Q: What surface does this minibinder cover on its target, the polymerase beta nucleotidyltransferase domain-containing protein from Candidatus Anoxychlamydiales bacterium?

Target: MDKINIAKELILKEIPDVMAIYIFGSYASQTQGEKSDIDLAILHDKKISKEYLWNLSQKIATKVQLEIDLIDLLEASTVFAFQIINEGKLLYSSDEKNRAIYENSIDSMYLDLNEMRKDIIENIKKRKEVY

Starting binder: SLSPEEKESLRQRALDLADRFYASLLKVAPVDPEFSKYLPEMKRKYEELRDAIRRGDKEEVNRIAMEIIPVVPPEFKENFWRYVKRLRVLMAKQ

Co-folded model of the target and the binder:
Amino acid sequence: MDKINIAKELILKEIPDVMAIYIFGSYASQTQGEKSDIDLAILHDKKISKEYLWNLSQKIATKVQLEIDLIDLLEASTVFAFQIINEGKLLYSSDEKNRAIYENSIDSMYLDLNEMRKDIIENIKKRKEVY
Amino acid sequence: SLSPEEKESLRQRALDLADRFYASLLKVAPVDPEFSKYLPEMKRKYEELRDAIRRGDKEEVNRIAMEIIPVVPPEFKENFWRYVKRLRVLMAKQ
């Protein structure tokens, strides 16, 4: 049985109303080795306690004999969430419309942050040129 | 007034923004059948938007954006207004 499928099924068992599950990191980029960690992220309509996710990740890790990183997308920074949804792969979705609304919100928030960063850098350059 | 390098930098930022705007429209189409009917037209308007940005045609850029927004489903509109507001700022600096 595929270790990724085992992890997905355990998440679905413990959080049956999860909206989406993403895989990211080496498994998403297909650079994984035999002992590579499995990096997973979940989308739910409410934040999930860090203790609960830690316990679930350890249960999965015991079953698949690999390290598991299990991320709550609602707890992730906008930059990290943007990377996961755009560079990772979707493993499961139960609500495609609300997932699309979520991804659109992250994309637009990332744009704002990125444009603000660019403006700050340009203002610093202009000040250095004067002085 | 802006140097040629500063104008080109702003133009590239506006083009990147237009590309992200279109990528976000593509995420709407699979989940809204009414919107998906407009996808060929949205691709054409996106190409025209890039062309107007390259020419520095601020009026045409705004006109095209104002043609796209009403077609966007209501639950997505605020996200797309963020793109339009930023695009207006970048064009105005040029």

A: It covers a helical face rich in acidic side chains, mainly using its own first and fourth helices. The target's Ala100, Ile101 and Leu111 offer nonpolar patches, Asn104 and Ser108 lie between them, and Asp112, Glu115 and Asp119 follow. Every structure and effect on binding here is a computational prediction, not a measurement.

Q: How does binding shift, if at all, with Leu17→Ala, Ser24→Gly and Arg82→Leu in the binder?

A: It is predicted to shift upward, making this the working design. In the fourth helix, Leu82 gives up arginine's hydrogen bond to the target's Ser108 and salt bridge to Asp112, and packs against Ser108 and Met109. In the first, Ala17 only grazes Leu111, and Gly24, like the serine, makes little contact. The binder's Arg20 now reaches Leu111 and its Lys85 pairs with Asp112, perhaps compensating. No single change can take the credit.

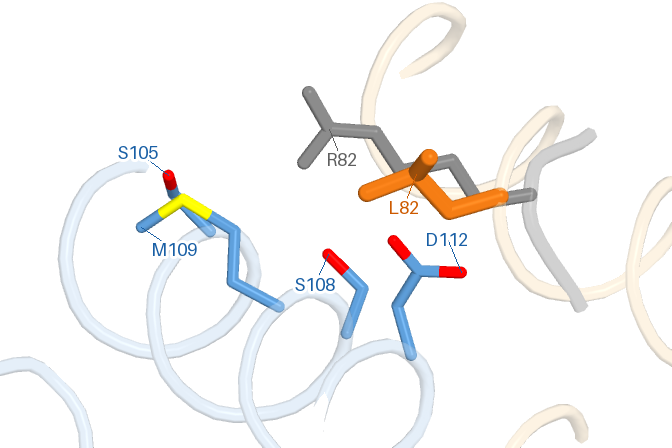
Arg82→Leu, with the old side chain gray, the new one orange, and the target's Ser108, Met109 and Asp112 blue. These views use one predicted model apiece and draw its polar contacts as dashes; the description keeps to bonds found in a majority of the models.

Q: Is Tyr83→Phe a gain-of-affinity substitution?

A: No, predicted affinity falls sharply. In the fourth helix, the tyrosine rests on the target's Ser108 and Leu111, but the variant cannot be placed reliably. Only the hydroxyl is removed, so that group probably matters.

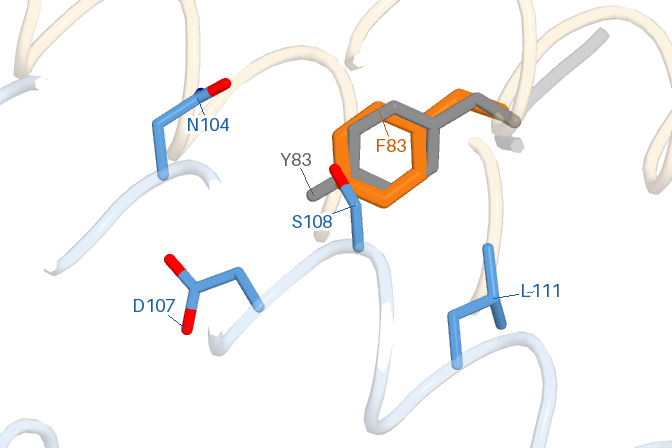
Tyr83→Phe beside the target's Ser108 and Leu111.

Q: Does Arg13→Pro enhance affinity over the working design?

A: No, predicted affinity is greatly diminished, with no dependable docking. This first-helix arginine forms salt bridges with the target's Glu115, Asp119 and Glu122. Proline cannot, and may also disrupt the helix.

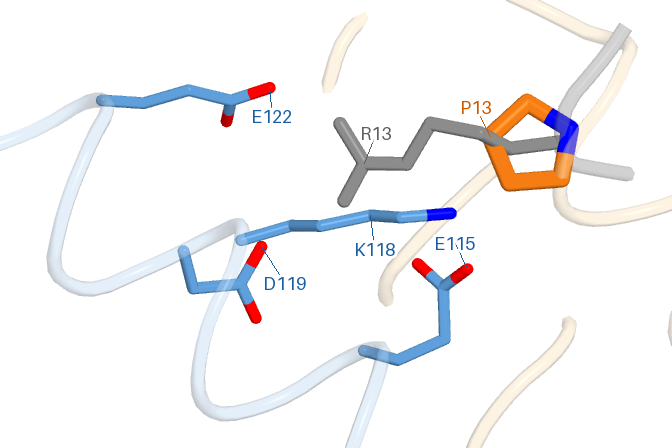
Arg13→Pro, laid onto the earlier pose, near the target's Glu115, Asp119 and Glu122.

Q: How would Phe76→Leu, Tyr83→His and Leu90→Lys change engagement with the target?

A: They greatly weaken modelled engagement, leaving the pose uncertain. Along the fourth helix, Phe76 packs against the target's Ala100, Ile101 and Asn104, Tyr83 against Ser108 and Leu111, and Leu90 against Glu115. Smaller or more polar replacements may loosen that packing, but their effects cannot be separated.

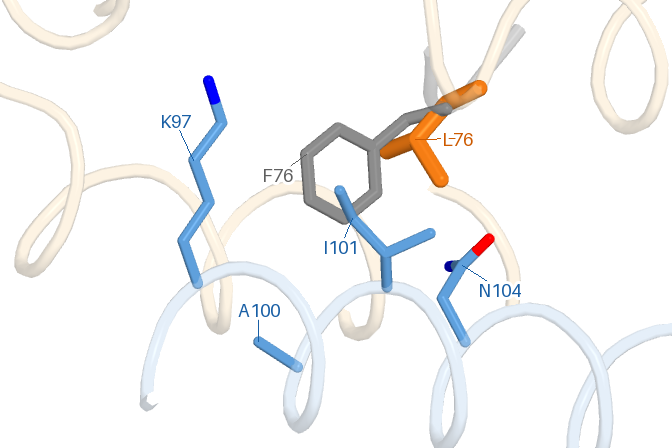
Phe76→Leu near the target's Ala100, Ile101 and Asn104.

Q: Would you expect Val28→Lys, Phe80→Tyr and Arg86→Lys to help?

A: No, they should hinder engagement badly, and no convincing complex emerges. In the working design, Val28 brushes the target's Asn104, Phe80 packs against it, and Arg86 pairs with Asp112 and Asp119. Extra bulk and polarity around Asn104 might be responsible, though no change is isolated.

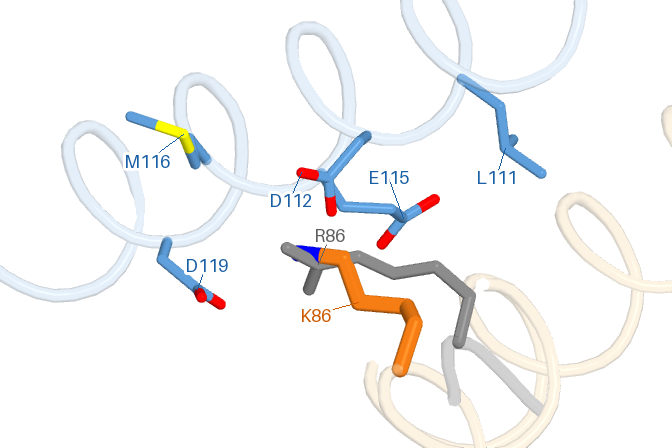
Arg86→Lys near the target's Asp112, Glu115 and Asp119.

Q: Which way does binding shift with Arg86→Ile?

A: Upward in the prediction, and the change is kept. This fourth-helix position loses its salt bridges to the target's Asp112 and Asp119, and isoleucine packs against Leu111 and Asp112. Compact nonpolar contact seems worth more here than exposed charge pairs.

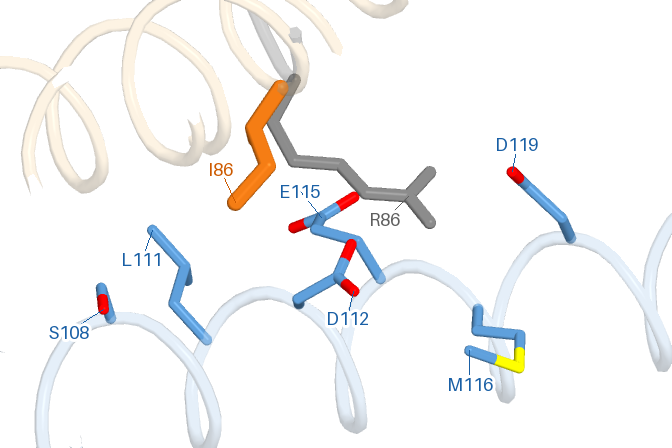
Arg86→Ile beside the target's Leu111 and Asp112.

Q: Is Asn79→Ser a gain-of-affinity substitution?

A: Yes, predicted affinity improves, and it joins the working design. Asparagine, in the fourth helix, lies against the target's Asn104 and Ser105. Serine keeps the Asn104 contact and hydrogen-bonds to the backbone of Ser105, suggesting that a short polar side chain fits better.

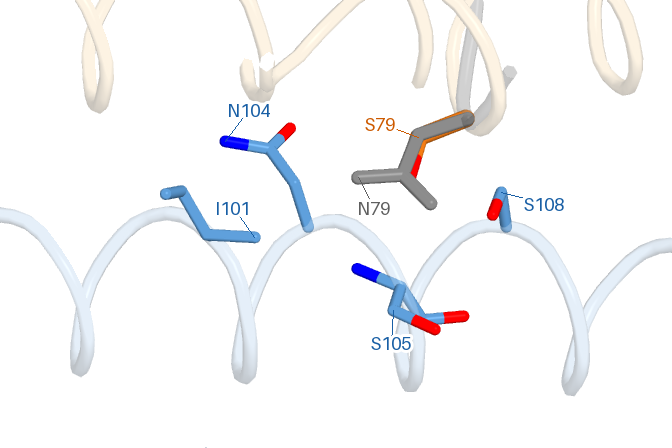
Asn79→Ser beside the target's Asn104 and Ser105.

Q: Does Arg13→Ala show enhanced affinity?

A: No, computed affinity is diminished. Alanine only skims the target's Glu115 and Lys118, and the salt bridges vanish. Since alanine suits helices, the lost side-chain contacts are the likely cause.

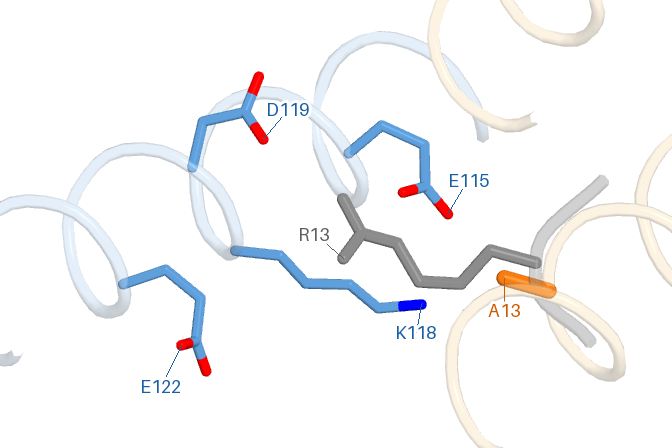
Arg13→Ala near the target's Glu115, Lys118, Asp119 and Glu122.

Q: How would Arg13→Asn, Arg20→Gln and Ser79→Asp affect engagement?

A: They weaken it severely in the prediction, which finds no trustworthy pose. The changes remove Arg13's charge pairing, replace the first-helix Arg20 that lies on the target's Leu111, and put an acid where Ser79 bonds to Ser105. A more negative binder plausibly suits this acidic face poorly.

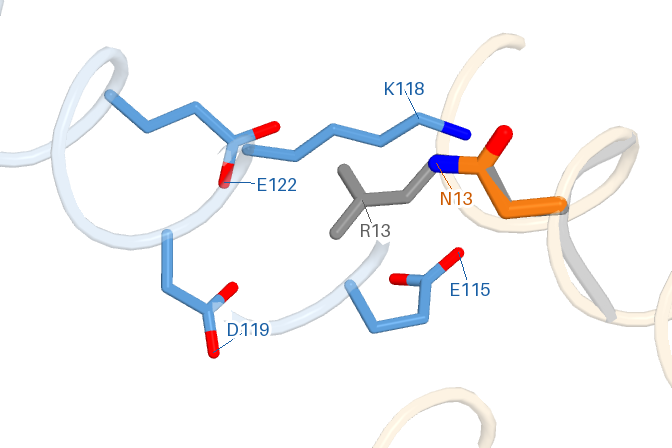
Arg13→Asn, laid onto the earlier pose, near the target's Glu115, Asp119 and Glu122.

Q: Would you expect Leu90→Gly to help?

A: No, it should hinder engagement greatly. Leucine packs against the target's Glu115, whereas glycine makes no lasting contact. The binder's Tyr83 also loses a hydrogen bond that it makes to the Ser108 backbone in the working design. New contacts appear elsewhere, but lost packing and a more flexible helix may outweigh them.

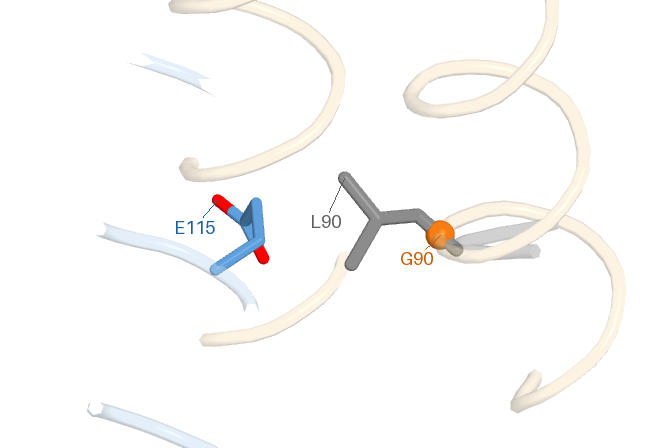
Leu90→Gly beside the target's Glu115.

Q: How does binding shift with Arg13→Lys?

A: Predicted binding drops steeply. Lysine keeps the charge but loses the salt bridges, while staying near the target's like-charged Lys118. A new pairing of the binder's Lys93 with Glu115 does not rescue it. Arginine's longer reach and broad guanidinium group appear to matter beyond charge alone.

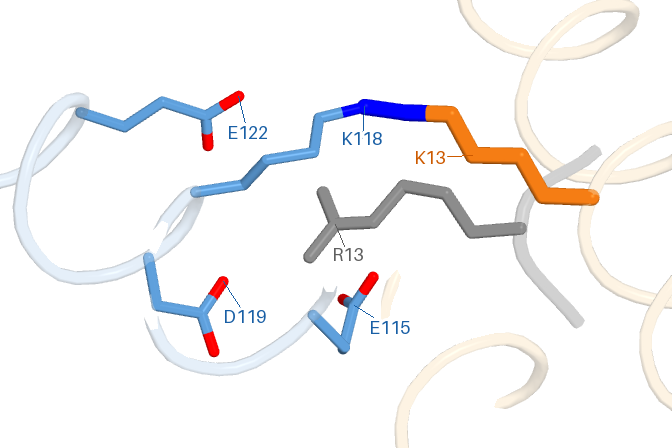
Arg13→Lys near the target's Glu115, Lys118, Asp119 and Glu122.

Q: Is Arg13→His a gain-of-affinity substitution?

A: No, it reduces predicted affinity. Histidine hydrogen-bonds to the target's Glu115 and packs against it and Lys118, but makes no salt bridges. Like alanine, it costs less than lysine, perhaps because it avoids placing an unpaired charge beside Lys118.

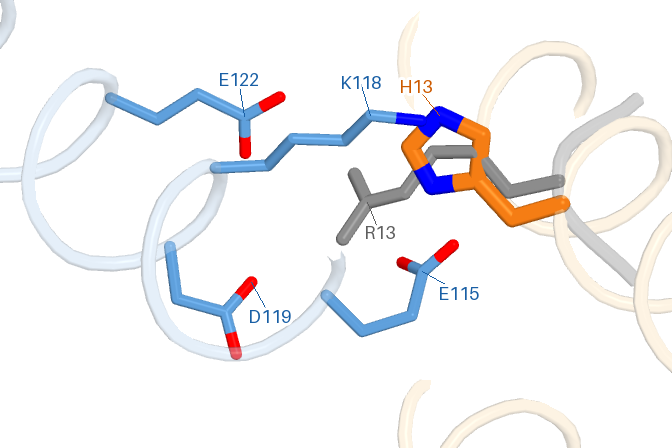
Arg13→His beside the target's Glu115 and Lys118.

Q: Does Ala17→Ser enhance affinity over the working design?

A: No, modelled affinity is diminished. Both residues only graze the target's Leu111, so direct contacts explain little. The binder's Tyr83 loses its bond to the Ser108 backbone, hinting at a subtle repositioning.

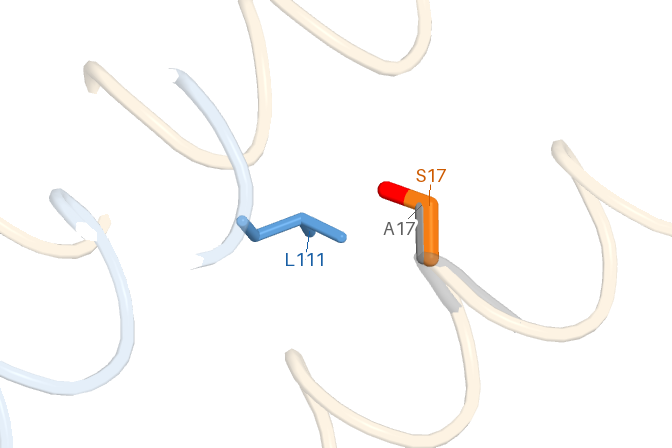
Ala17→Ser near the target's Leu111.

Q: How would Tyr83→Asp change engagement?

A: It weakens predicted engagement. Aspartate hydrogen-bonds to the target's Ser108 but loses the ring's packing there and on Leu111. The binder's Arg20 gains bonds to Asp107 and Ser108, while its Val31, Ser79 and Phe80 lose contacts. Phenylalanine fares worse still, so this position seems to need hydrogen bonding as well as a ring.

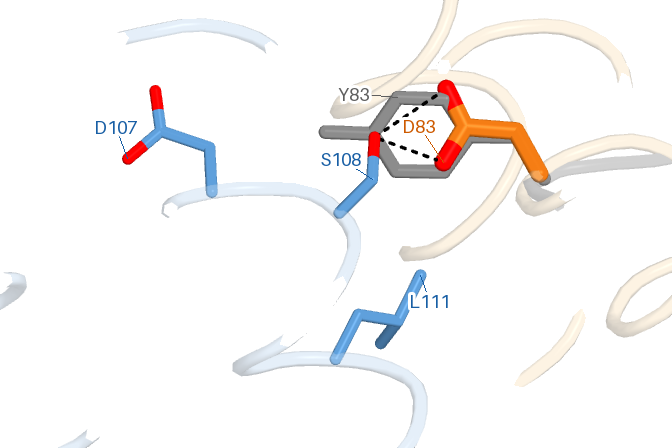
Tyr83→Asp beside the target's Asp107, Ser108 and Leu111.

Q: Would you expect Phe76→Asp to help?

A: No, it should hinder engagement severely, and the binder finds no reliable placement. Phenylalanine covers the target's Ala100 and Ile101, a nonpolar patch where a short, charged side chain is probably costly.

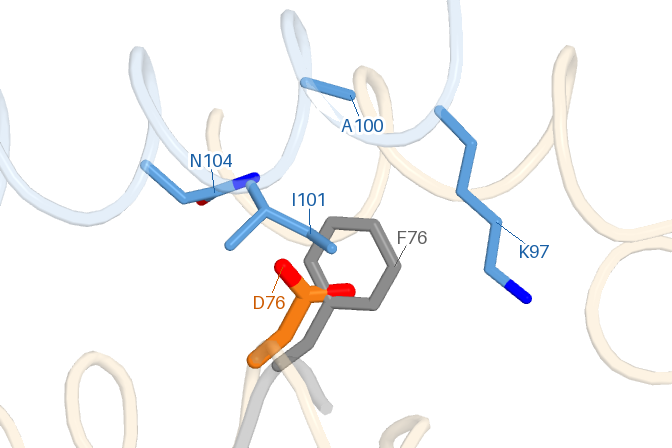
Phe76→Asp, laid onto the earlier pose, near the target's Ala100 and Ile101.

Q: How does binding shift, if at all, with Arg20→Met, Lys85→Arg and Lys93→Arg?

A: Predicted binding stays about the same, so the working design stands. Met20 keeps the contact with the target's Leu111 and adds Phe82 and Asp107. In the fourth helix, Arg85 loses lysine's salt bridge to Asp112, while Arg93 preserves the one to Asp119. Gains and losses may cancel.

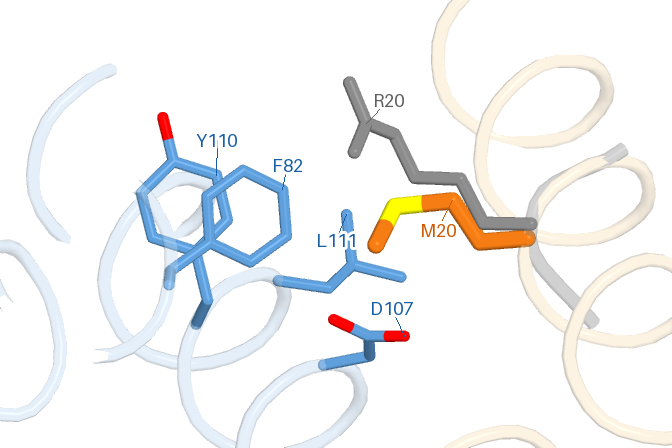
Arg20→Met beside the target's Phe82, Asp107 and Leu111.

Q: Do Lys27→Tyr, Glu75→Gln and Phe80→Ala bring a gain in affinity?

A: No, predicted affinity drops sharply, with no credible pose. The changes remove Lys27's salt bridges to the target's Glu103 and Asp107, Glu75's to Lys97, and the Phe80 ring that lies on Asn104. Any of these losses could be responsible.

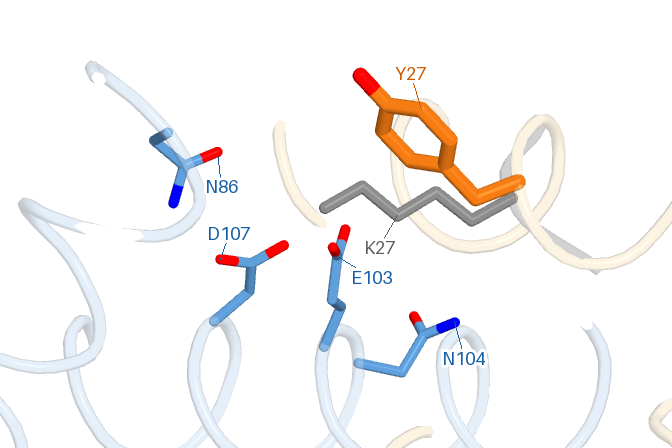
Lys27→Tyr, laid onto the earlier pose, near the target's Glu103 and Asp107.

Q: Which design is best overall?

A: The one carrying Leu17→Ala, Ser24→Gly, Asn79→Ser, Arg82→Leu and Arg86→Ile. It is predicted to bind far better than the start, with a confidently modelled interface.

Final binder: SLSPEEKESLRQRALDAADRFYAGLLKVAPVDPEFSKYLPEMKRKYEELRDAIRRGDKEEVNRIAMEIIPVVPPEFKESFWLYVKILRVLMAKQ

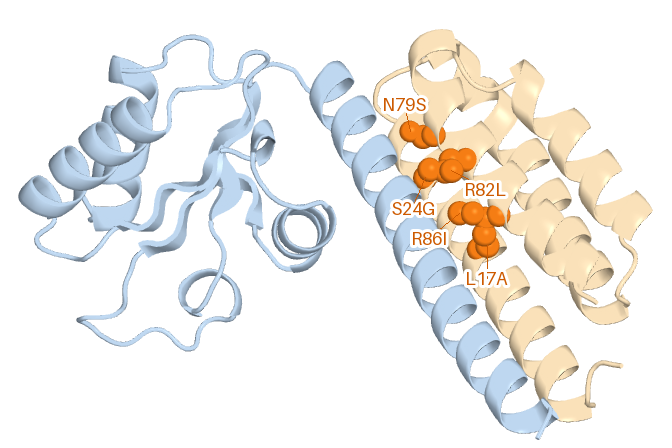
The final complex, with the target pale blue, the binder pale orange, and side chains that differ from the start as orange spheres.

Q: What does this target want from a binder?

A: The predictions favor close packing along the fourth helix, flanked by charge pairs. The binder's Phe76 covers the target's Ala100 and Ile101, and a small Ser79 bonds to the Ser105 backbone. Tyr83 offers both ring and hydroxyl around Ser108 and Leu111, while nonpolar Ile86 and Leu90 rest on Leu111, Asp112 and Glu115. In the first helix, position 13 favors arginine against Glu115, Asp119 and Glu122, and position 17 prefers alanine to serine.

Gly24, Lys27, Glu75, Phe80 and Leu82 also line the interface, but evidence for them comes only from combined changes. The predictions argue against acids at binder positions 76 and 83, glycine at 90, and assuming that lookalikes, such as lysine at 13 or phenylalanine at 83, will do the same job.